Scientist: The binder covers a mostly helical surface of its target, where leucines and a tyrosine lie beside two arginines. The target is the sulfate transporter/antisigma-factor antagonist STAS from Sphaerotilaceae, possibly just one domain of it, and the binder is an antibody Fv.

The target sequence is MLSLPERLTHVETPPTLRSLFAEMDALPAGTSVVIDGHQLGRFDSSALGLLLSCRRHAQTHGRGFSTQALPQRLVRLASLYGLSGCI

The starting design is VH: QVQLVQSGGEVKKPGASVKVSCKASGYIFLRSRDSWVRQAPGQGLEWMGWIIPLFGVTKYAQKVQGRVSMTIDTHTSTANMELRSLRSDDTAVYYCAKLIVRETGGDFEPYMNVWGQGTTVTVSS VL: DVVMTQSPLSLPVTLGQPASISCRSSQSLLDSNGVTHLSWFQQRPGQSPRRLIYKVSNRDSGVPDRFSGSGSGTDFTLKISRVEAEDVGVYYCMQDLPGLATFGGGTKVEIK

Computed backbone of the complex, before any changes:
Amino acid sequence: MLSLPERLTHVETPPTLRSLFAEMDALPAGTSVVIDGHQLGRFDSSALGLLLSCRRHAQTHGRGFSTQALPQRLVRLASLYGLSGCI
Amino acid sequence: QVQLVQSGGEVKKPGASVKVSCKASGYIFLRSRDSWVRQAPGQGLEWMGWIIPLFGVTKYAQKVQGRVSMTIDTHTSTANMELRSLRSDDTAVYYCAKLIVRETGGDFEPYMNVWGQGTTVTVSS
Amino acid sequence: DVVMTQSPLSLPVTLGQPASISCRSSQSLLDSNGVTHLSWFQQRPGQSPRRLIYKVSNRDSGVPDRFSGSGSGTDFTLKISRVEAEDVGVYYCMQDLPGLATFGGGTKVEIK
């Protein structure tokens, strides 16, 4: 289980994404990726972009992908773009 | 406000490619989903696909999958749709449309749905 | 793909009278968040389409209140309470659940 930080705007997204990819690559082969959003409070639309990148990374490496405890505001943003099924 | 201006009409032969451009005026933010819709003569609307500029995510209709590419040039605020391996049944008016999303009161909502004027593509041998 | 079926295909109306257009989807348009992904578009002769209604019943900005949408699940209706000359055109329903869109076949509204 990998956690999102409290703040995830376009400023934090690049280093956060690199860190998450490193954590995912360290998982045992075939282990599913679960991203936890419990701590996420402040974010912009780039947070959704980060989740989509994590999903692609997991799928490219043969891993399942899911999220949990995402803020409702982020879930609604995904719905507006037609991306609910991707997170 | 936001206006979408599309490139001029084109006549093509079967097997060729066409690229239709859609330039946004007054648009300086990438918070949108950009859709392409076509309409064959005397027929209804057919969705071709969309691109989300901020994420680079595309989805294409099955009928055109493998022949279509949708891209964004952020420097010129221009969306492009390329359709390859043209056939006579690709003859249509091609529309671009933007669904603009904005944040109001700490939440996200649809703001505008704006359409270009259309671009006629004729495929004939 | 979700199939969208409109009726009638042609709807001749008298000015000032109501008009009603039906749209049926091959599957429910309700998503897991309680949002129903049904929109209505108008295309006047020689013009680009414009959206009238989104999420079943929400009018876009600048759309007259004589237009209303209703329905749920798989059955939806667009109503024009009093048809005006400017309402001539073709009306399309559209679904985009989840993010893949399909249009109905269209309903041509014309004045008798």
């Amino acid at each position: 289980m990998l956690s999102l930080p409290e703040r995830l705007t376009h400023v934090e997204t690049p280093p956060t994404l690199r860190s998450l990819f490193a954590e995912m690559d360290a998982l045992p082969a075939g282990t599913s990726v679960v991203i936890d959003g419990h701590q996420l409070g402040r974010f912009d639309s780039s947070a959704l972009g980060l989740l989509l990148s994590c999903r692609r990374h997991a799928q490219t490496h043969g891993r399942g992908f899911s999220t949990q405890a995402l803020p409702q505001r982020l879930v609604r943003l995904a719905s507006l773009y037609g991306l609910s099924g991707c997170i | 406000q936001v206006q979408l201006v599309q490139s001029g009409g084109e006549v093509k032969k079967p097997g060729a490619s066409v690229k239709v451009s859609c330039k946004a005026s007054g648009y300086i933010f990438l918070r949108s989903r950009d859709s392409w819709v076509r309409q064959a003569p005397g027929q209804g609307l057919e969705w071709m696909g969309w691109i989300i500029p901020l994420f680079g995510v595309t989805k294409y209709a099955q009928k055109v999958q493998g022949r279509v590419s949708m891209t964004i040039d952020t420097h010129t605020s221009t969306a492009n749709m390329e359709l390859r391996s043209l056939r006579s049944d690709d003859t249509a008016v091609y529309y671009c449309a933007k669904l603009i999303v904005r944040e109001t009161g700490g939440d996200f909502e649809p703001y505008m749905n704006v359409w270009g004027q259309g671009t006629t593509v004729t495929v004939s041998s | 793909d979700v199939v969208m079926t409109q009726s009638p295909l042609s709807l001749p109306v008298t000015l000032g009278q109501p008009a009603s257009i039906s749209c049926r989807s091959s599957q429910s348009l309700l998503d897991s968040n309680g949002v129903t992904h049904l929109s209505w578009f108008q295309q006047r002769p020689g013009q680009s389409p414009r959206r009238l209604i989104y999420k079943v019943s929400n009018r876009d900005s600048g759309v007259p209140d004589r237009f209303s949408g209703s329905g749920s699940g798989t059955d939806f209706t667009l109503k024009i309470s009093r048809v005006e000359a400017e309402d001539v055109g073709v009306y399309y329903c559209m679904q985009d659940l989840p993010g893949l869109a399909t249009f109905g076949g269209g309903t041509k509204v014309e004045i008798k």

How do they meet?

Colleague: All structures and outcomes here are model predictions, so experiments might show something different. Numbering runs sequentially along each chain, without an antibody scheme. Heavy-chain I52 and F55 cover target Y81 and L83, while heavy-chain E103 and D107 form salt bridges with target R73 and R76, respectively.

Scientist: Each candidate is compared with the parent sequence, the best design so far. What does heavy-chain V101→I do in CDR-H3?

Colleague: The modelled interaction gets stronger, and I101 joins the parent sequence. Valine rests against target Y81, whereas isoleucine reaches L80 too. Its extra carbon probably extends the hydrophobic contact while preserving the branched shape.

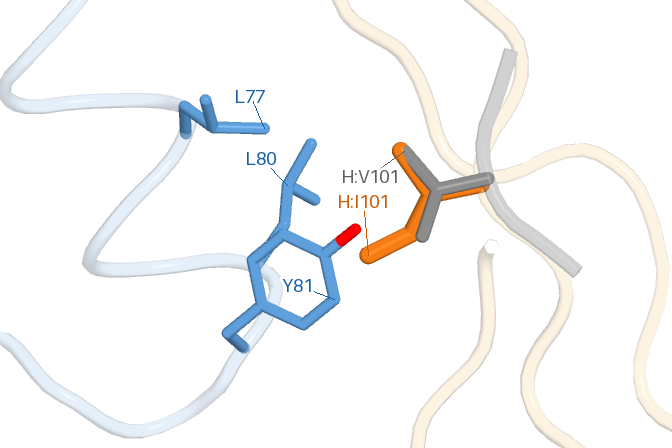
Heavy-chain V101→I is shown with the old side chain gray, the new one orange, and target L77, L80 and Y81 blue. Dashes in these pictures mark polar contacts in a single prediction; the description keeps to bonds found in a majority of the models.

Scientist: And heavy-chain F108→L, in the same loop?

Colleague: That weakens the modelled interaction, so F108 stays. Phenylalanine lies against target R73 and L77, but leucine keeps only L77, and heavy-chain G106 loses its backbone hydrogen bond to R73. A flat aromatic ring may help position that arginine.

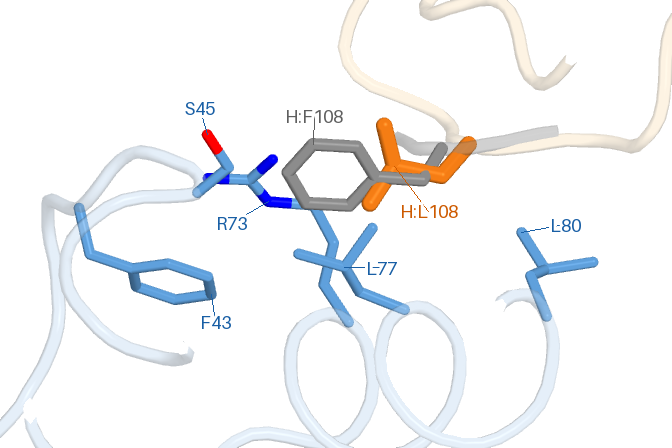
Heavy-chain F108→L appears with target F43, S45, R73, L77 and L80.

Scientist: What about heavy-chain F108→Y?

Colleague: Predicted strength is about the same, and the parent sequence stands. Tyrosine preserves the contacts with target R73 and L77, consistent with the ring mattering. It adds a hydrogen bond to R73, without evident benefit.

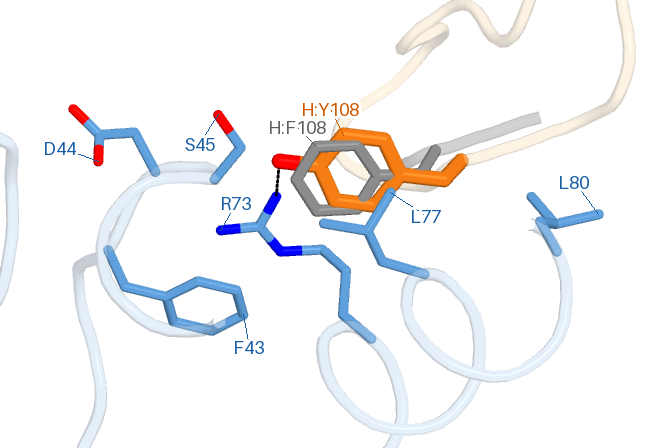
Heavy-chain F108→Y is drawn with target F43, D44, S45, R73, L77 and L80.

Scientist: How does heavy-chain G105→D fare?

Colleague: The modelled interaction is essentially unchanged, so glycine remains. Neither residue makes a lasting target contact from this CDR-H3 position, so the added charge appears to find no partner.

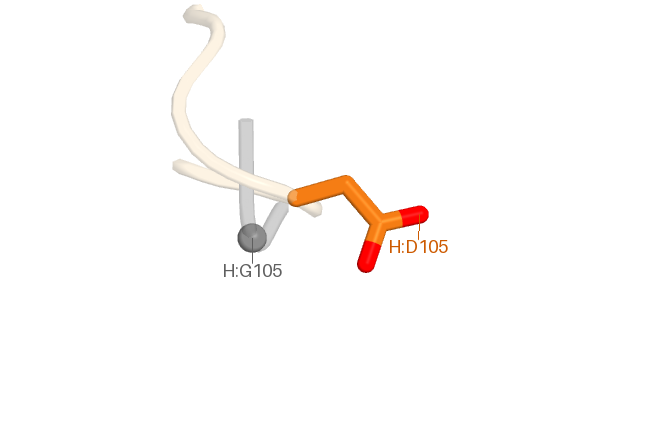
Heavy-chain G105→D is shown with no target residue near enough to draw.

Scientist: What happens with light-chain N33→A, in CDR-L1?

Colleague: It gives a stronger modelled interaction and is carried forward. Both residues touch target V75, and the new contacts arise elsewhere: heavy-chain D107 and light-chain V35 settle against target R76, and light-chain H37 hydrogen-bonds to target S79. The smaller side chain may let its neighbours approach the helix.

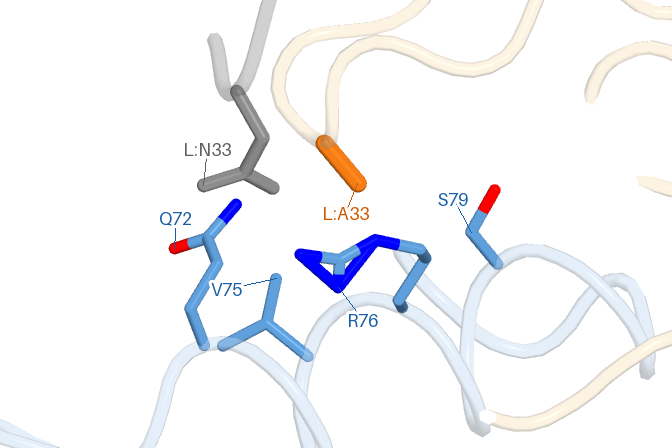
Light-chain N33→A appears beside target Q72, V75, R76 and S79.

Scientist: Suppose heavy-chain W50→T, in CDR-H2, comes with light-chain V35→L, in CDR-L1?

Colleague: The modelled interaction holds level, and neither is kept. Threonine gives up tryptophan's glancing contacts with target Y81, G82 and L83, while leucine reaches target L80 as well as R76. Heavy-chain V57 meets target L83, light-chain A33 meets target R76, and heavy-chain R33 shifts its hydrogen bond from the target backbone at Y81 to L80. Gains and losses might cancel, or both substitutions might matter little.

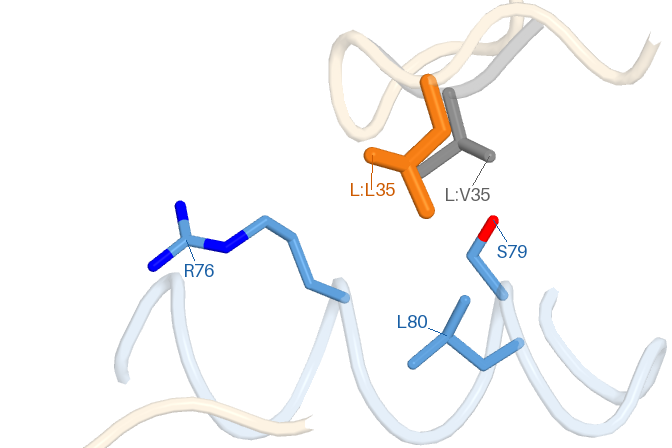
Light-chain V35→L is drawn with target R76, S79 and L80.

Scientist: And light-chain A33→S?

Colleague: There is no real change in predicted strength, so alanine stays. Serine retains the contact with target V75 and hydrogen-bonds to S79 and, through its backbone, Q72. Those bonds may only repay the cost of taking polar groups out of water.

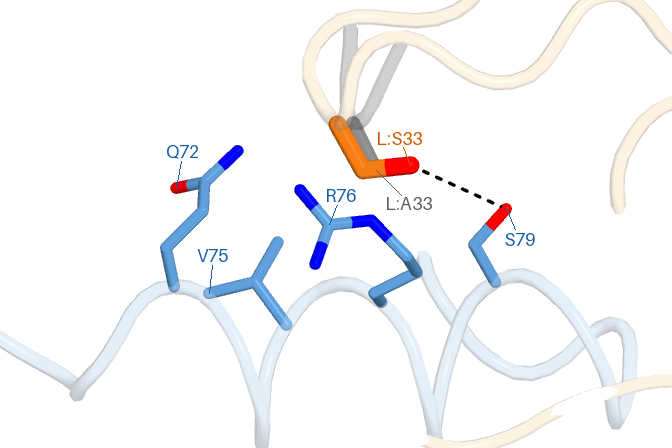
Light-chain A33→S is shown with target Q72, V75, R76 and S79.

Scientist: In CDR-H1, what does heavy-chain R31→S do?

Colleague: It leaves the modelled interaction much as it is and isn't adopted. Arginine hydrogen-bonds to target S45, whereas serine only grazes S45 and Y81. The arginine's bond therefore seems to bring little net benefit.

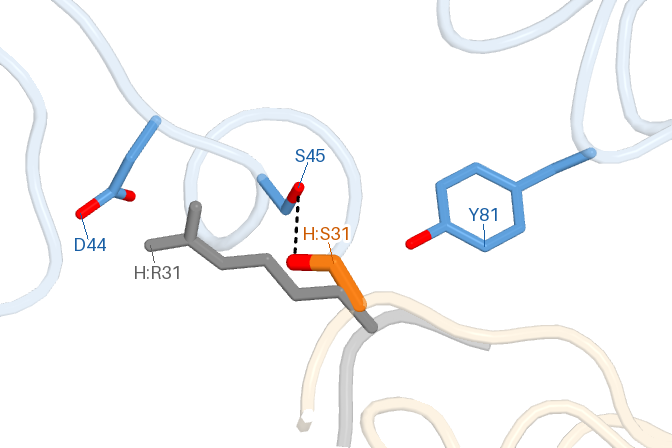
Heavy-chain R31→S appears with target D44, S45 and Y81.

Scientist: How about heavy-chain I52→Y, in CDR-H2?

Colleague: The modelled interaction gets far weaker, and I52 is retained. Tyrosine still touches target Y81 and L83, even adding a hydrogen bond to the Y81 backbone. However, target R76 loses its packing with heavy-chain D107 and light-chain V35, and now lies near light-chain K55, another positive charge. The bulky ring plausibly shifts how the whole antibody sits.

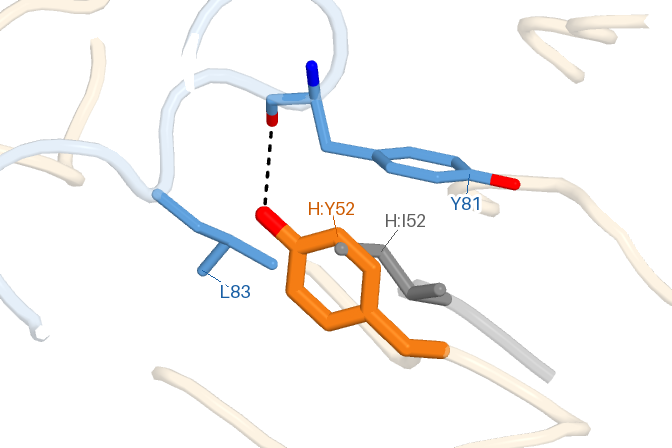
Heavy-chain I52→Y is drawn beside target Y81 and L83.

Scientist: What does heavy-chain F108→L do in the current parent sequence?

Colleague: Again the modelled interaction weakens, so leucine is set aside. Phenylalanine here touches target F43, R73 and L77, and leucine only L77. Target R73 loses its salt bridge with heavy-chain E103 and its hydrogen bond with heavy-chain G106, and light-chain V35 parts from target R76. This supports the idea that the ring organizes nearby contacts.

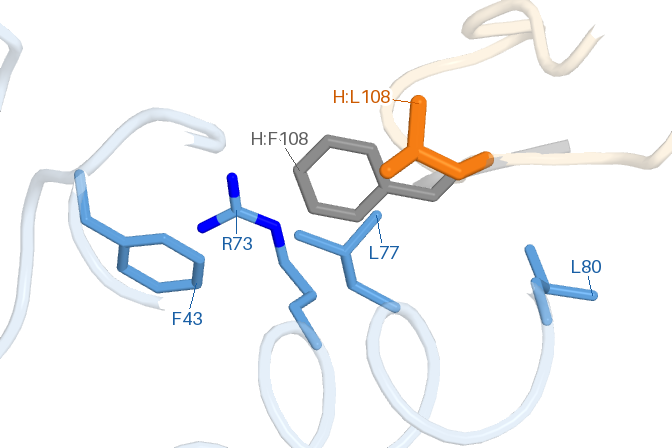
Heavy-chain F108→L is shown with target F43, R73, L77 and L80.

Scientist: And heavy-chain G106→A together with light-chain V35→M?

Colleague: Predicted strength stays about level, and the parent sequence is unchanged. Methionine adds target L80 to valine's contact with R76, which light-chain A33 now touches too. In CDR-H3, however, A106 only brushes target R73, where glycine makes a backbone hydrogen bond. These effects could offset each other.

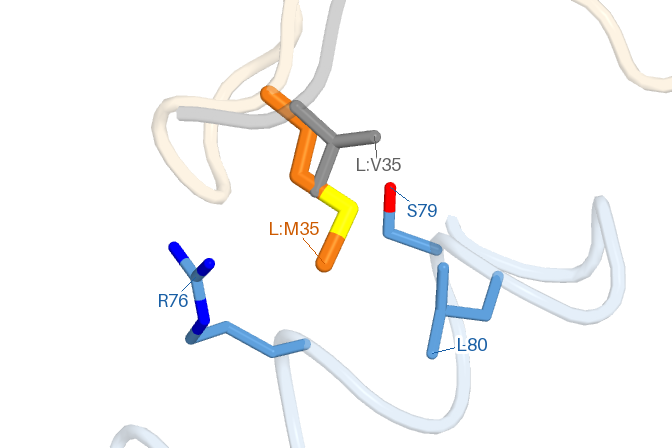
Light-chain V35→M appears with target R76, S79 and L80.

Scientist: What comes of pairing heavy-chain F108→Y with light-chain V35→I?

Colleague: The modelled interaction strengthens, and both enter the parent sequence. Tyrosine loses target F43 but keeps R73 and L77, hydrogen-bonding to R73. Isoleucine spans target R76 and L80, where valine reaches only R76. Heavy-chain R31 also meets target Y81, heavy-chain R33 bonds to the target L80 backbone, and light-chain A33 touches target R76. Tyrosine alone is neutral in an earlier parent sequence, which hints at isoleucine or the combination, but no candidate isolates isoleucine.

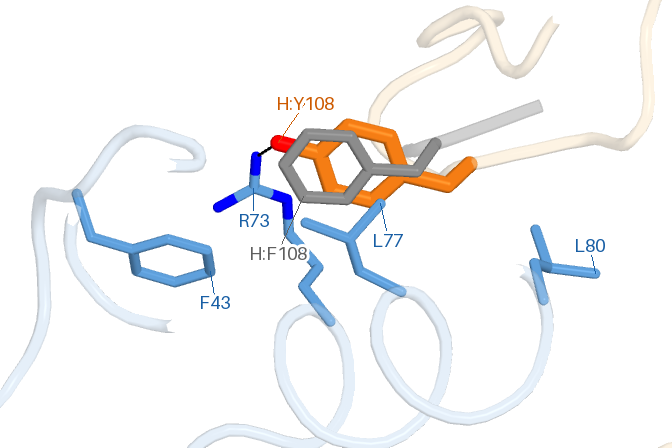
Heavy-chain F108→Y is drawn with target F43, R73, L77 and L80.

Scientist: How about heavy-chain R31→E with light-chain P98→G, in CDR-L3?

Colleague: Together they make the modelled interaction stronger, and both are kept. Glutamate trades arginine's contact with target Y81 for a hydrogen bond to S45. Glycine, like proline, only skims target G82, and heavy-chain Y108 loses its hydrogen bond to target R73. An acid may suit this arginine-bearing surface, or glycine may relax its loop, but their contributions can't be separated.

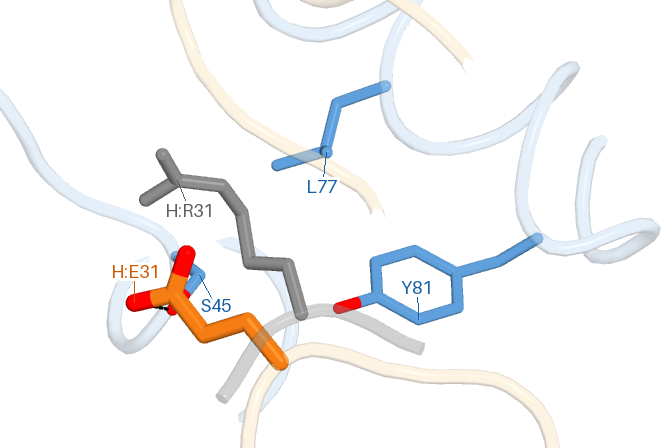
Heavy-chain R31→E is shown with target S45, L77 and Y81.

Scientist: What does heavy-chain S32→L do in CDR-H1?

Colleague: A much weaker modelled interaction results, so serine stays. Serine hardly reaches target Y81, while leucine makes a backbone hydrogen bond to it, but heavy-chain R33 stops packing against that tyrosine. The larger side chain may distort the loop, though these contacts don't explain so large a loss.

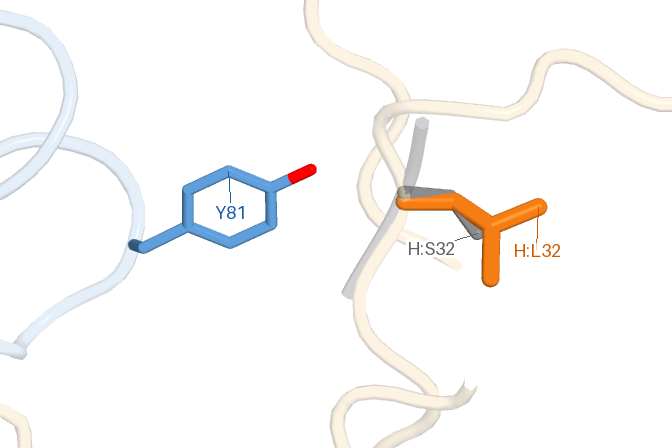
Heavy-chain S32→L appears beside target Y81.

Scientist: And heavy-chain E31→H with light-chain D31→V?

Colleague: The modelled interaction gets weaker, and neither is adopted. Histidine replaces glutamate's hydrogen bond to target S45 with packing against S45, L77 and Y81 and a bond to Y81. In CDR-L1, valine loses aspartate's hydrogen bond to target S79, and light-chain A33 lets go of target Q72 and V75. Heavy-chain W50 gains target G82, and light-chain H37 gains target L80. Loosening CDR-L1 may outweigh the gains, although either substitution could be responsible.

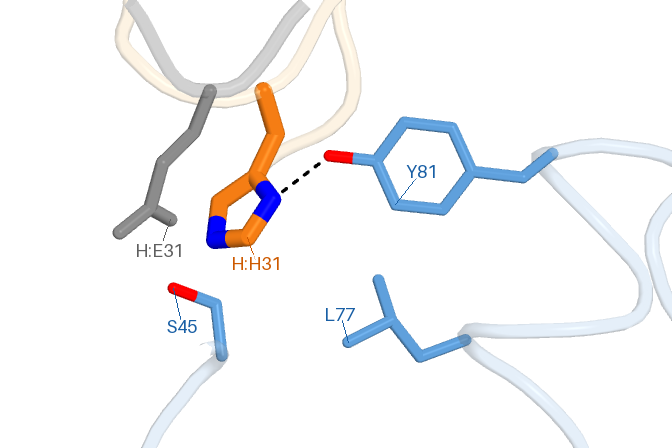
Heavy-chain E31→H is drawn with target S45, L77 and Y81.

Scientist: Which design is best overall?

Colleague: The one carrying heavy-chain R31→E, V101→I and F108→Y with light-chain N33→A, V35→I and P98→G. Its modelled interaction is far stronger than the starting design's, and its interface is predicted with confidence.

Its sequence is VH: QVQLVQSGGEVKKPGASVKVSCKASGYIFLESRDSWVRQAPGQGLEWMGWIIPLFGVTKYAQKVQGRVSMTIDTHTSTANMELRSLRSDDTAVYYCAKLIIRETGGDYEPYMNVWGQGTTVTVSS VL: DVVMTQSPLSLPVTLGQPASISCRSSQSLLDSAGITHLSWFQQRPGQSPRRLIYKVSNRDSGVPDRFSGSGSGTDFTLKISRVEAEDVGVYYCMQDLGGLATFGGGTKVEIK

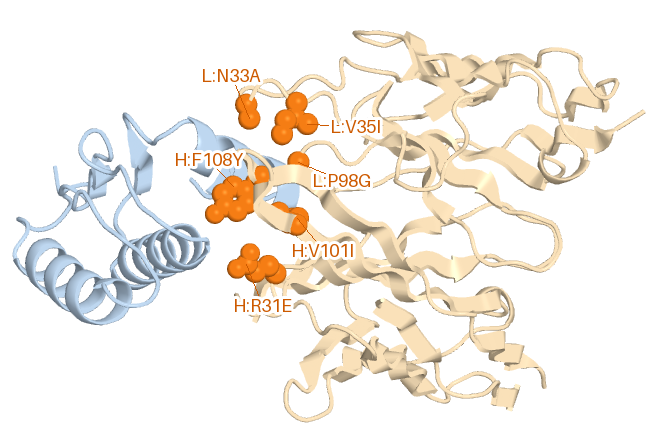
The whole final complex shows the target pale blue, the binder pale orange, and side chains that differ from the start as orange spheres.

Scientist: So what does this target want from a binder?

Colleague: The predictions favor hydrophobic cover over target L80, Y81 and L83, supplied by heavy-chain I52, F55, I101 and P110 and light-chain I35, with F55 extending to target L48, G49 and L52. They also favor an aromatic ring at heavy-chain 108, beside target L77, and a small residue at light-chain 33, beside target V75.

Around that core, acidic heavy-chain E103 and D107 pair with target R73 and R76. Hydrogen bonds link heavy-chain E31 to target S45, heavy-chain R33 to the target backbone, and light-chain D31 and H37 to target S79.

The predictions argue against leucine at heavy-chain 108 or 32, tyrosine at heavy-chain 52, and heavy-chain H31 combined with light-chain V31. An extra hydrogen bond alone is a poor reason to keep a substitution, especially when neighbouring contacts are lost.